# Tuning a minibinder against a bacterial PIN domain

The target is a bacterial PIN domain-containing protein.

Target sequence: MRVVLADTSYFVAILHPRDGLHERALKVSEQMGQFKMVTTEMILSELLAYFGRKGQHLRYLAVSFVATLRENPNTEIVPQTSSQFREAFRLYRDRPDKAWSLTDCASIVLMKQRGFSEALTHDHHFVQAGFIALLVADAPPSE

Starting binder: MKYKKLLKKLRKEANKHPNVSKFFSDVVKSYIDDDDLDDDERENFIKHLAKVIKLLLKWAKIIK

Structure prediction before any mutation:
Amino acid sequence: MRVVLADTSYFVAILHPRDGLHERALKVSEQMGQFKMVTTEMILSELLAYFGRKGQHLRYLAVSFVATLRENPNTEIVPQTSSQFREAFRLYRDRPDKAWSLTDCASIVLMKQRGFSEALTHDHHFVQAGFIALLVADAPPSE
Amino acid sequence: MKYKKLLKKLRKEANKHPNVSKFFSDVVKSYIDDDDLDDDERENFIKHLAKVIKLLLKWAKIIK
């Protein structure tokens, strides 16, 4: 079974009705067949911060969506630990040449440790780190 | 009222899985009960919600 990291940009694309990547995210998700989704508490924190400024309805949509993901057996939400924070912080500090957020760094570290090669993301930072970004226009959806 | 017909259809789809049914009920209560929305806004929301529910059902392995 295919294992894929889903980041903030993917969830925003799905949940925000006016996001420019909405149709791309839906199409890619449909074409992938079945997969196990992995995300992190740091990514979900970033998602909820994004929707926290979008009014009560979109905030509640995001809250309800996260609650539903927590109950889905085909989704893993990796809990935040001090060790994960320190490793992400080290990468963030050691690569000042990259515009990678701390969340990007945490995701990159997780993907390397677990051996994931694919991310549901539009964030080009994953391509810079050597991964396949499934929402980037020139990447094949199933690869 | 086109949105009410769409809402009935979407509830039937959401009921295919109990967690998706709860998501639907929670979100619809929050959004559709807002008196400041017009019928076109309600319809657009329901169409958007249908896309999200389809993915949730796919991830729960209810649909392909």

None of these binders has been made or tested, so every structure and binding effect here is a prediction.

## Round 1: D26K/K51A/L56E/K61Y

Together, these swaps are predicted to diminish binding drastically, leaving no reliable bound structure. In the starting design, our first reference, binder K51 forms a salt bridge with target E23, and binder L56 rests against target F65 and T68. Alanine cannot keep that bridge, and glutamate brings charge to a largely nonpolar patch. Either could be costly, though the other swaps may contribute.

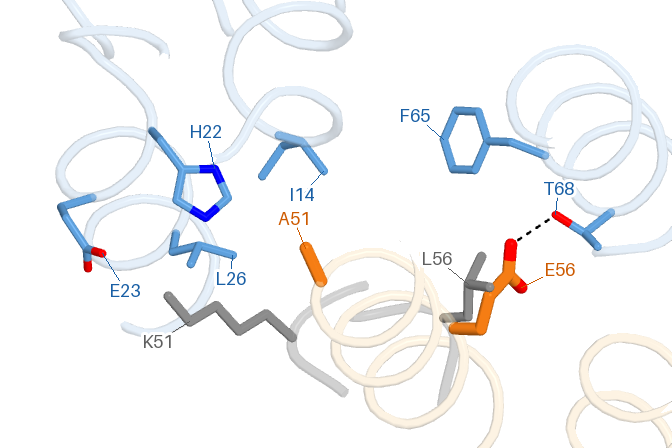
K51A and L56E near target E23, F65 and T68, with old side chains in gray, new ones in orange and target residues in blue. Throughout, dashed lines are the polar contacts of just the one model drawn; the text follows the consensus of the predictions, so the two can differ.

## Round 2: V52I

V52I is predicted to boost binding and becomes the reference. The binder's valine, in helix 3, touches target L15 and F65. Isoleucine keeps both and also reaches target L61. Its extra carbon probably fills a hydrophobic gap while preserving valine's branched shape.

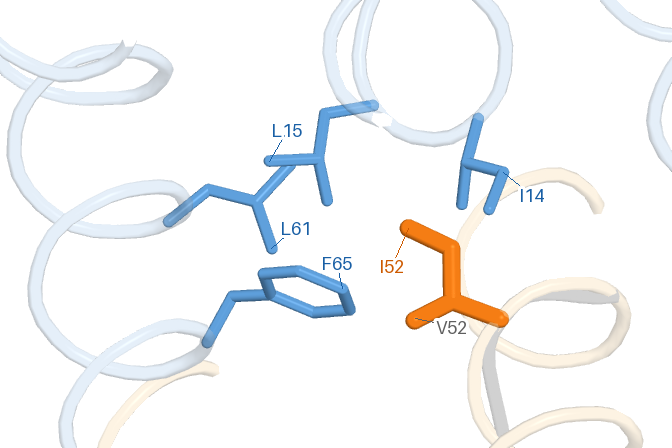
V52I among target I14, L15, L61 and F65.

## Round 3: A60K

Predicted binding falls steeply with A60K, so alanine stays. Both side chains only graze target N72 and N74. Elsewhere, binder S30 gains a hydrogen bond to target H57, but binder N19 loses one to the backbone of target E71, and binder F23 leaves target T68. Lysine may disturb how this end sits, although its own contacts do not explain the drop.

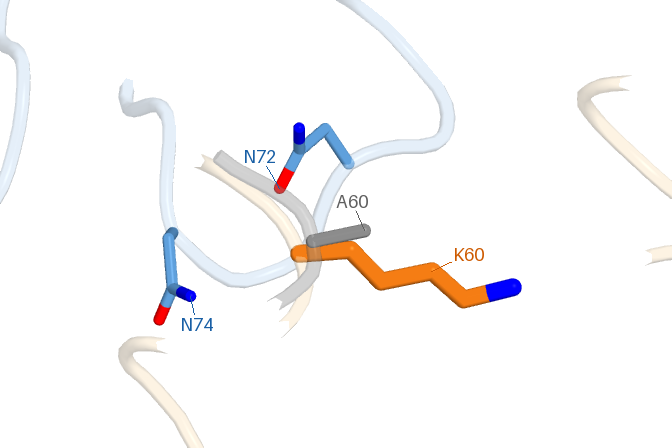
A60K beside target N72 and N74.

## Round 4: N19L/F23G/Y31K/K54Y

This set is predicted to diminish binding severely and is discarded. Binder F23, in helix 2, normally covers target L61, S64, F65 and T68; glycine offers only a backbone hydrogen bond to S64. K54Y also removes a salt bridge to target E30, and N19L trades the hydrogen bond to target E71 for side-chain contact. The missing F23 ring is a plausible cause, but it is not tested alone.

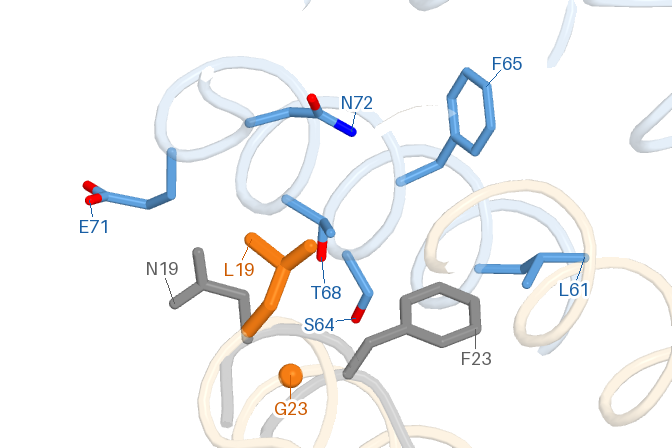
F23G and N19L along target L61, S64, F65, T68 and E71.

## Round 5: Y31F/D34N/K61L/K64L

These swaps are predicted to diminish binding, and the reference stands. Binder D34, in a loop, hydrogen-bonds to target H57, whereas asparagine only brushes it. Binder F31 keeps the tyrosine's contact with H57, and neither new leucine engages the target steadily. One reading is that this histidine prefers a negatively charged partner.

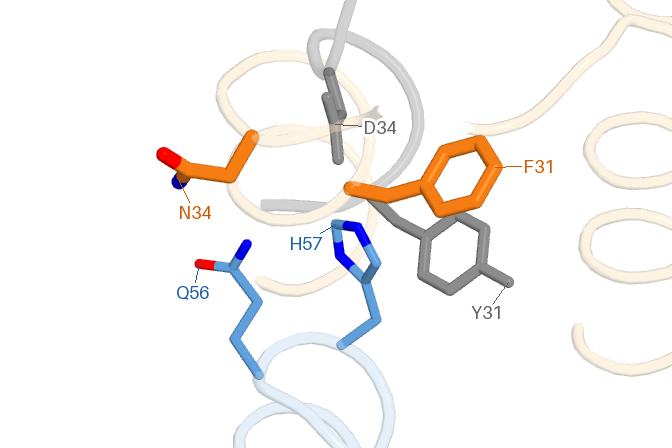
D34N and Y31F near target Q56 and H57.

## Round 6: K61E

Predicted binding is essentially unchanged by K61E, which is not kept. The binder's lysine leans against target N74, while glutamate finds no lasting partner. Since even a charge reversal is tolerated, that contact appears to contribute little.

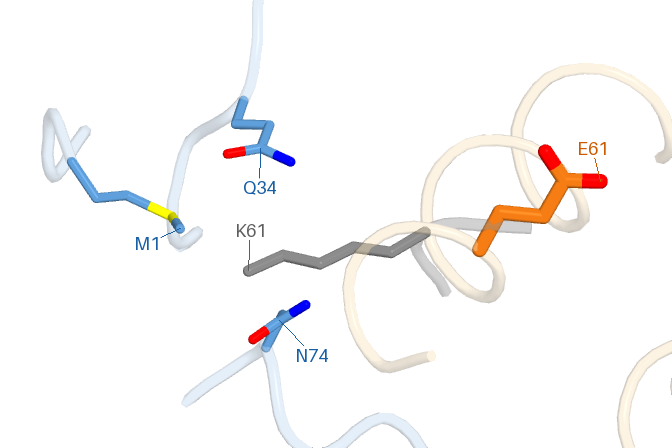
K61E near target M1, Q34 and N74.

## Round 7: H17N/F23A/S30E/K61A

A large loss of binding is predicted, and the set is dropped. Like glycine before it, binder A23 gives up the ring's broad contact and makes just a backbone hydrogen bond to target S64. S30E also loses contact with target Y60. Neither round isolates binder position 23, but both suggest that a small residue cannot replace its phenylalanine.

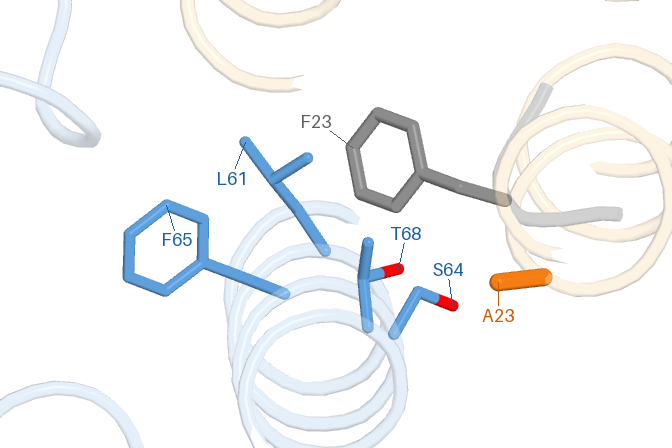
F23A facing target L61, S64, F65 and T68.

## Round 8: S30L/K61H

This pair leaves predicted binding about level and is not adopted. Binder L30 touches target H57 as well as Y60. Binder H61 settles against target M1, Q34 and N74, hydrogen-bonding to N74 and the backbone of F35. Meanwhile, binder W59 loses its contact with target I14 and its backbone bond to N74, so gains and losses may cancel.

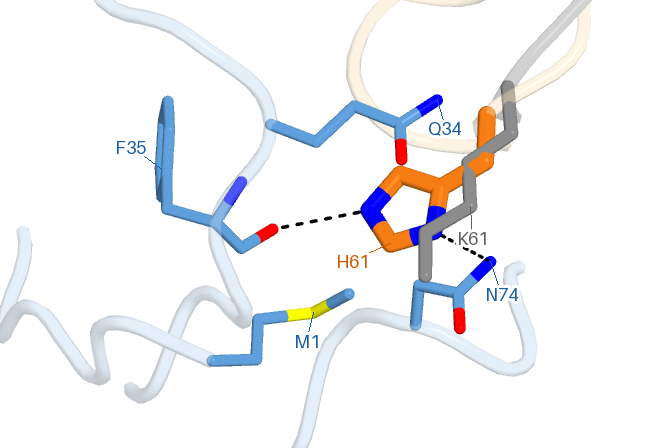
K61H among target M1, Q34, F35 and N74.

## Round 9: K58Q

K58Q has no appreciable effect on predicted binding, so lysine remains. Glutamine hydrogen-bonds to the backbone of target S29 and G33, which the binder's lysine only skims. Such bonds may bring little net gain because they replace bonds to water.

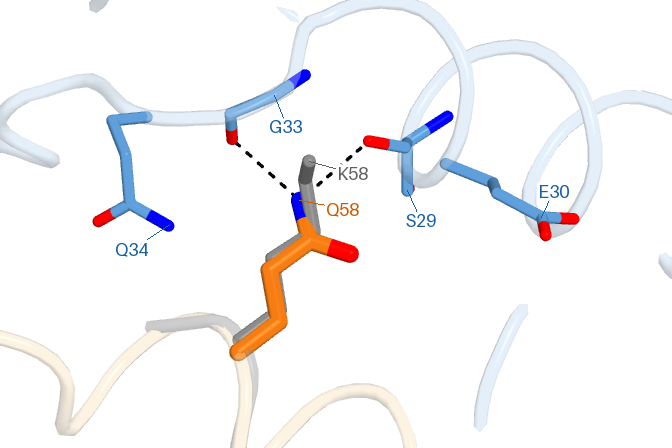
K58Q near target S29, E30, G33 and Q34.

## Round 10: K51R/I52M

The pair is predicted to diminish binding sharply and is rejected. The binder adopts a different pose, in which its M52 retains target L61 but loses L15 and F65. Binder R51 has no stable contact, whereas the lysine lay against target L26. Flexible methionine may fit less snugly than isoleucine, but the shifted pose makes the swaps hard to separate.

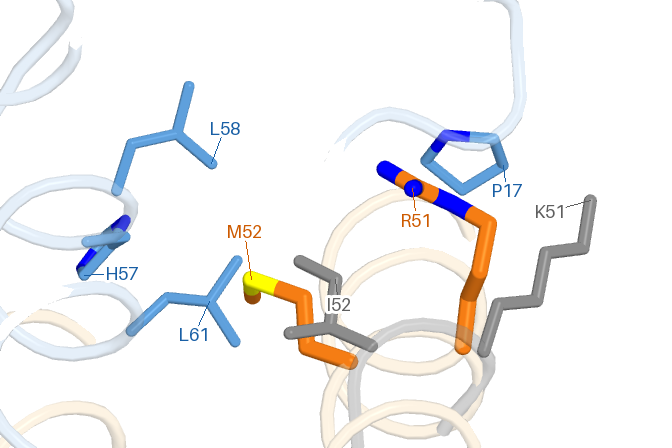
I52M and K51R near target P17, H57, L58 and L61, with the old binder laid onto the new pose.

## Round 11: S30T/Y31S/H48T/L49V

Predicted binding holds roughly steady, and the reference is retained. Binder T48 still touches target P17 but lacks the histidine's hydrogen bond to the backbone of target L15. Binder S31 adds a hydrogen bond to target H57, and binder F45 comes into contact with target H57 and L61. Neither the binder's Y31 nor its H48 seems indispensable, at least in this combination.

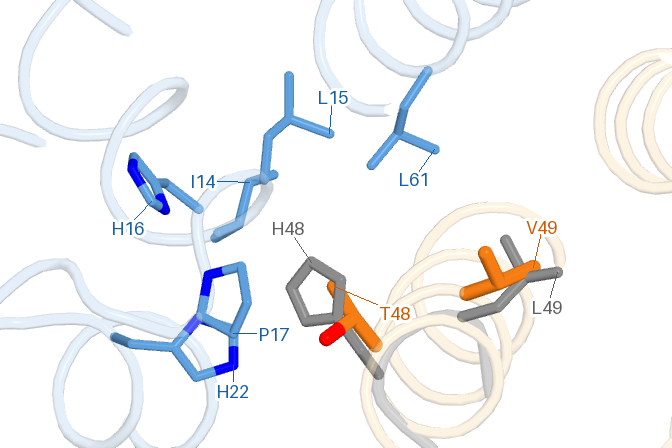
H48T and L49V near target L15, P17, H22 and L61.

## Round 12: W59F/A60F

A boost in binding is predicted for this pair, which becomes the reference. At the end of helix 3, binder F59 loses tryptophan's contact with target I14 but still nestles among target Y10, F35, M37, F65 and L69, keeping its backbone bonds to N72 and N74. Binder F60 spreads across target T68, E71, N72 and P73, far beyond alanine's reach.

That added surface is a likely benefit, though neither swap is tested alone. Compared with round 3, it suggests that a flat, uncharged ring suits this spot better than a charged chain.

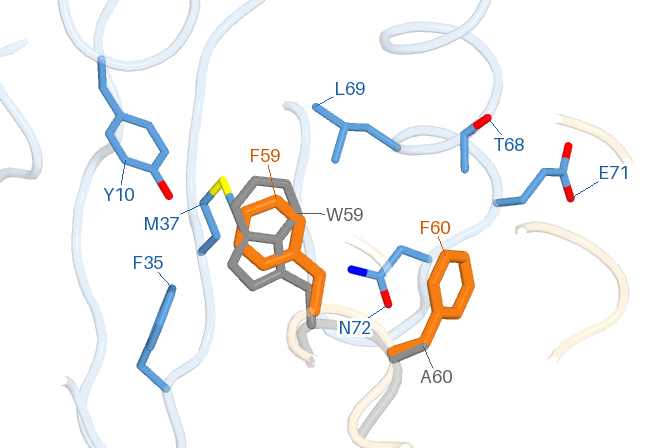
W59F and A60F against target Y10, F35, M37, T68, L69, E71 and N72.

## Round 13: D26E/L55N/F59Y/F60Y

These swaps are predicted to diminish binding so heavily that no dependable pose emerges, and none is kept. L55N makes a hydrophobic contact with target I14 polar, while F59Y adds a hydroxyl to a ring in a mostly oily pocket. Burying polar groups without partners is costly, which could explain the result, but the changes at binder positions 26 and 60 may also matter.

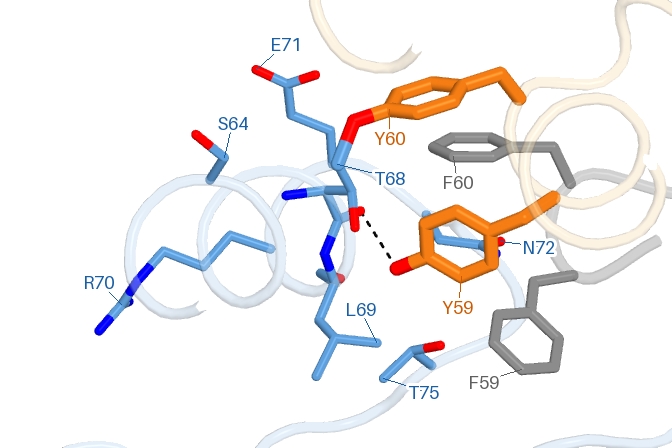
F59Y and F60Y near target T68, L69, E71 and N72.

## Round 14: N19H/S30D/Y31L/I63L

This combination is predicted to boost binding and takes over as the reference. Binder D30 keeps serine's contact with target Y60 and adds a hydrogen bond to target H57. Binder L31 largely withdraws from that histidine, while binder L37 and F45 close in on it, F45 also meeting target L61. Binder H19 stays against target E71, and binder L63 has no steady contact. A better setting for H57 may explain the gain, with no single swap earning the credit.

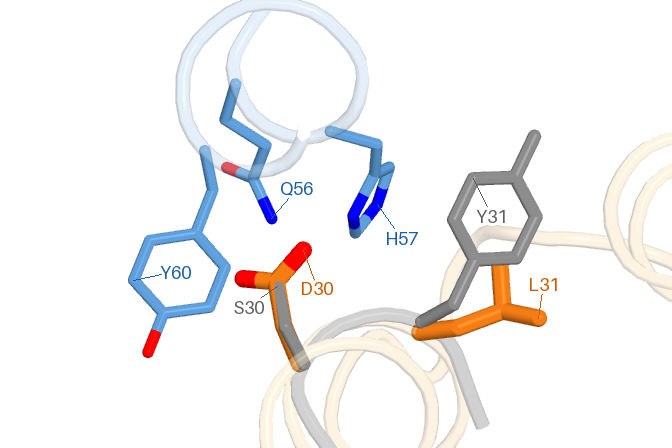
S30D and Y31L around target Q56, H57 and Y60.

## Round 15: L6I/I53V

Predicted binding scarcely moves, and these swaps are left behind. Neither binder position, in helices 1 and 3 respectively, holds a contact with the target before or after. Conservative changes away from the interface often behave this way.

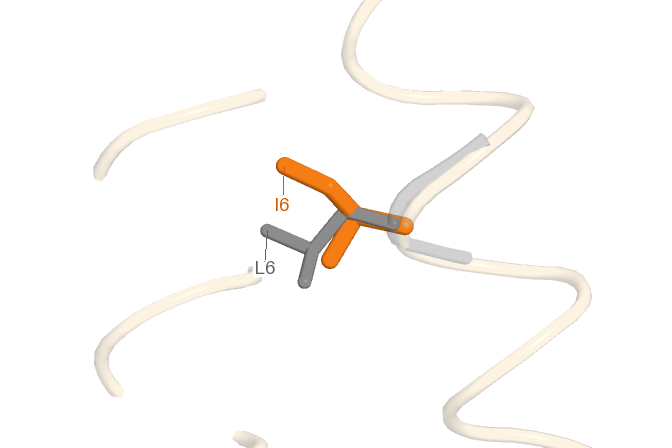
L6I, with no target residue close enough to be drawn.

## Round 16: D26Y

On its own, D26Y is predicted to diminish binding greatly, so aspartate stays. Both residues lie against target Y60. Farther away, binder H19 and K51 gain contacts, but binder F59 loses target F35, and binder K58 loses target S29 and its bond to the backbone of M32. The bulky ring may nudge the binder out of place, though the local contacts reveal no clear cause.

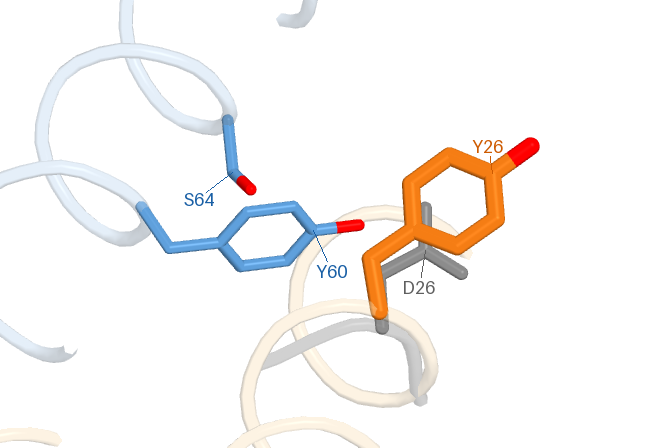
D26Y beside target Y60 and S64.

## Round 17: D30Q/F45Y/I52T/L63Y

Binding is predicted to suffer badly, and the reference is unchanged. Binder T52 only grazes the hydrophobic patch that isoleucine fills, binder Q30 lacks the hydrogen bond to target H57, and binder Y45 shifts from target L61 to L58. The set thus weakens features gained in rounds 2 and 14, probably at a combined cost.

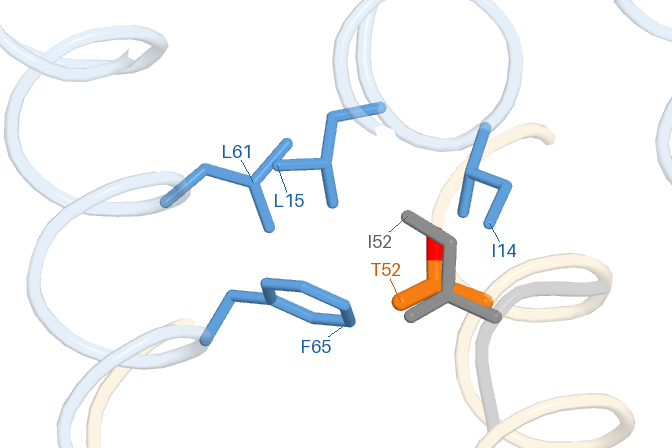
I52T facing target I14, L15, L61 and F65.

## Round 18: N15D/K61A

These swaps are predicted to diminish binding substantially and are set aside. Binder position 15, in helix 1, has no steady target contact, and binder K61 only brushes target Q34 and N74. Yet binder F23 loses target T68, and binder K58 loses its bond to the backbone of target M32. The edited residues' own contacts do not account for so large a decline.

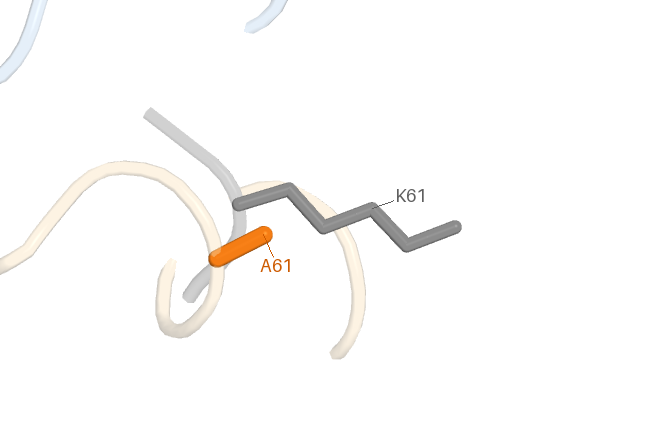
K61A, with the old binder laid onto the new pose and no target residue close enough to be drawn.

## Round 19: H19R/V27L/D30L/F60N

Here predicted binding drops a long way, and the swaps are not carried forward. Binder N60 gives up most of the ring's contact with target T68 and E71 through P73, and binder L30 cannot hydrogen-bond to target H57. Binder L27 reaches more of the target than valine does, but binder F23 loses target T68 and binder F59 loses target Y10. The extra contact apparently cannot offset these losses.

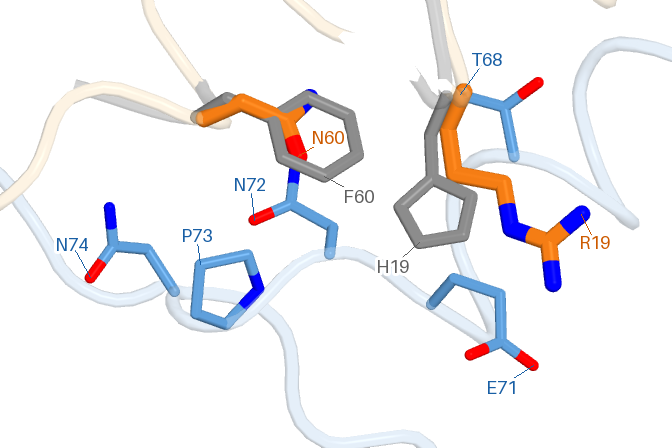
F60N and H19R near target T68, E71, N72, P73 and N74.

## What this target wants

The best design is the round 14 reference, predicted to bind far better than the start, with a confidently modelled interface. It carries N19H/S30D/Y31L/V52I/W59F/A60F/I63L.

Final binder: MKYKKLLKKLRKEANKHPHVSKFFSDVVKDLIDDDDLDDDERENFIKHLAKIIKLLLKFFKILK

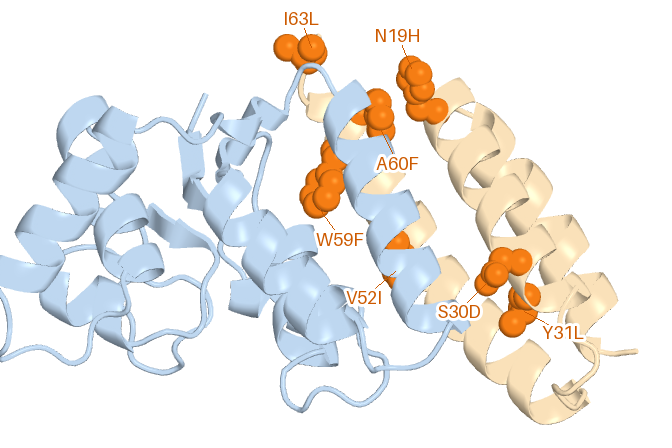
The final complex, with the target in pale blue, the binder in pale orange and side chains that differ from the start as orange spheres.

The predictions favor a hydrophobic center built from binder helices 2 and 3. Isoleucine at binder position 52, spanning target L15, L61 and F65, is the one gain traced to a single swap. Around it, binder F23, V27, L55 and L56 supply further nonpolar contact. Phenylalanines suit binder positions 59 and 60, the first in the pocket lined by target Y10, F35, M37, F65 and L69, the second across target T68 and E71 through P73.

At the edges, the favored design places binder D30 and D34 against target H57, supported by binder L37 and F45. Binder K51 and K54 form salt bridges with target E23 and E30. Extra hydrogen bonds from binder positions 58 and 61 bring no evident gain.

The predictions argue most directly against lysine at binder position 60 and tyrosine at 26. Evidence from combined swaps also discourages shrinking binder F23, replacing binder I52 with methionine or threonine, and adding polar groups to the hydrophobic center.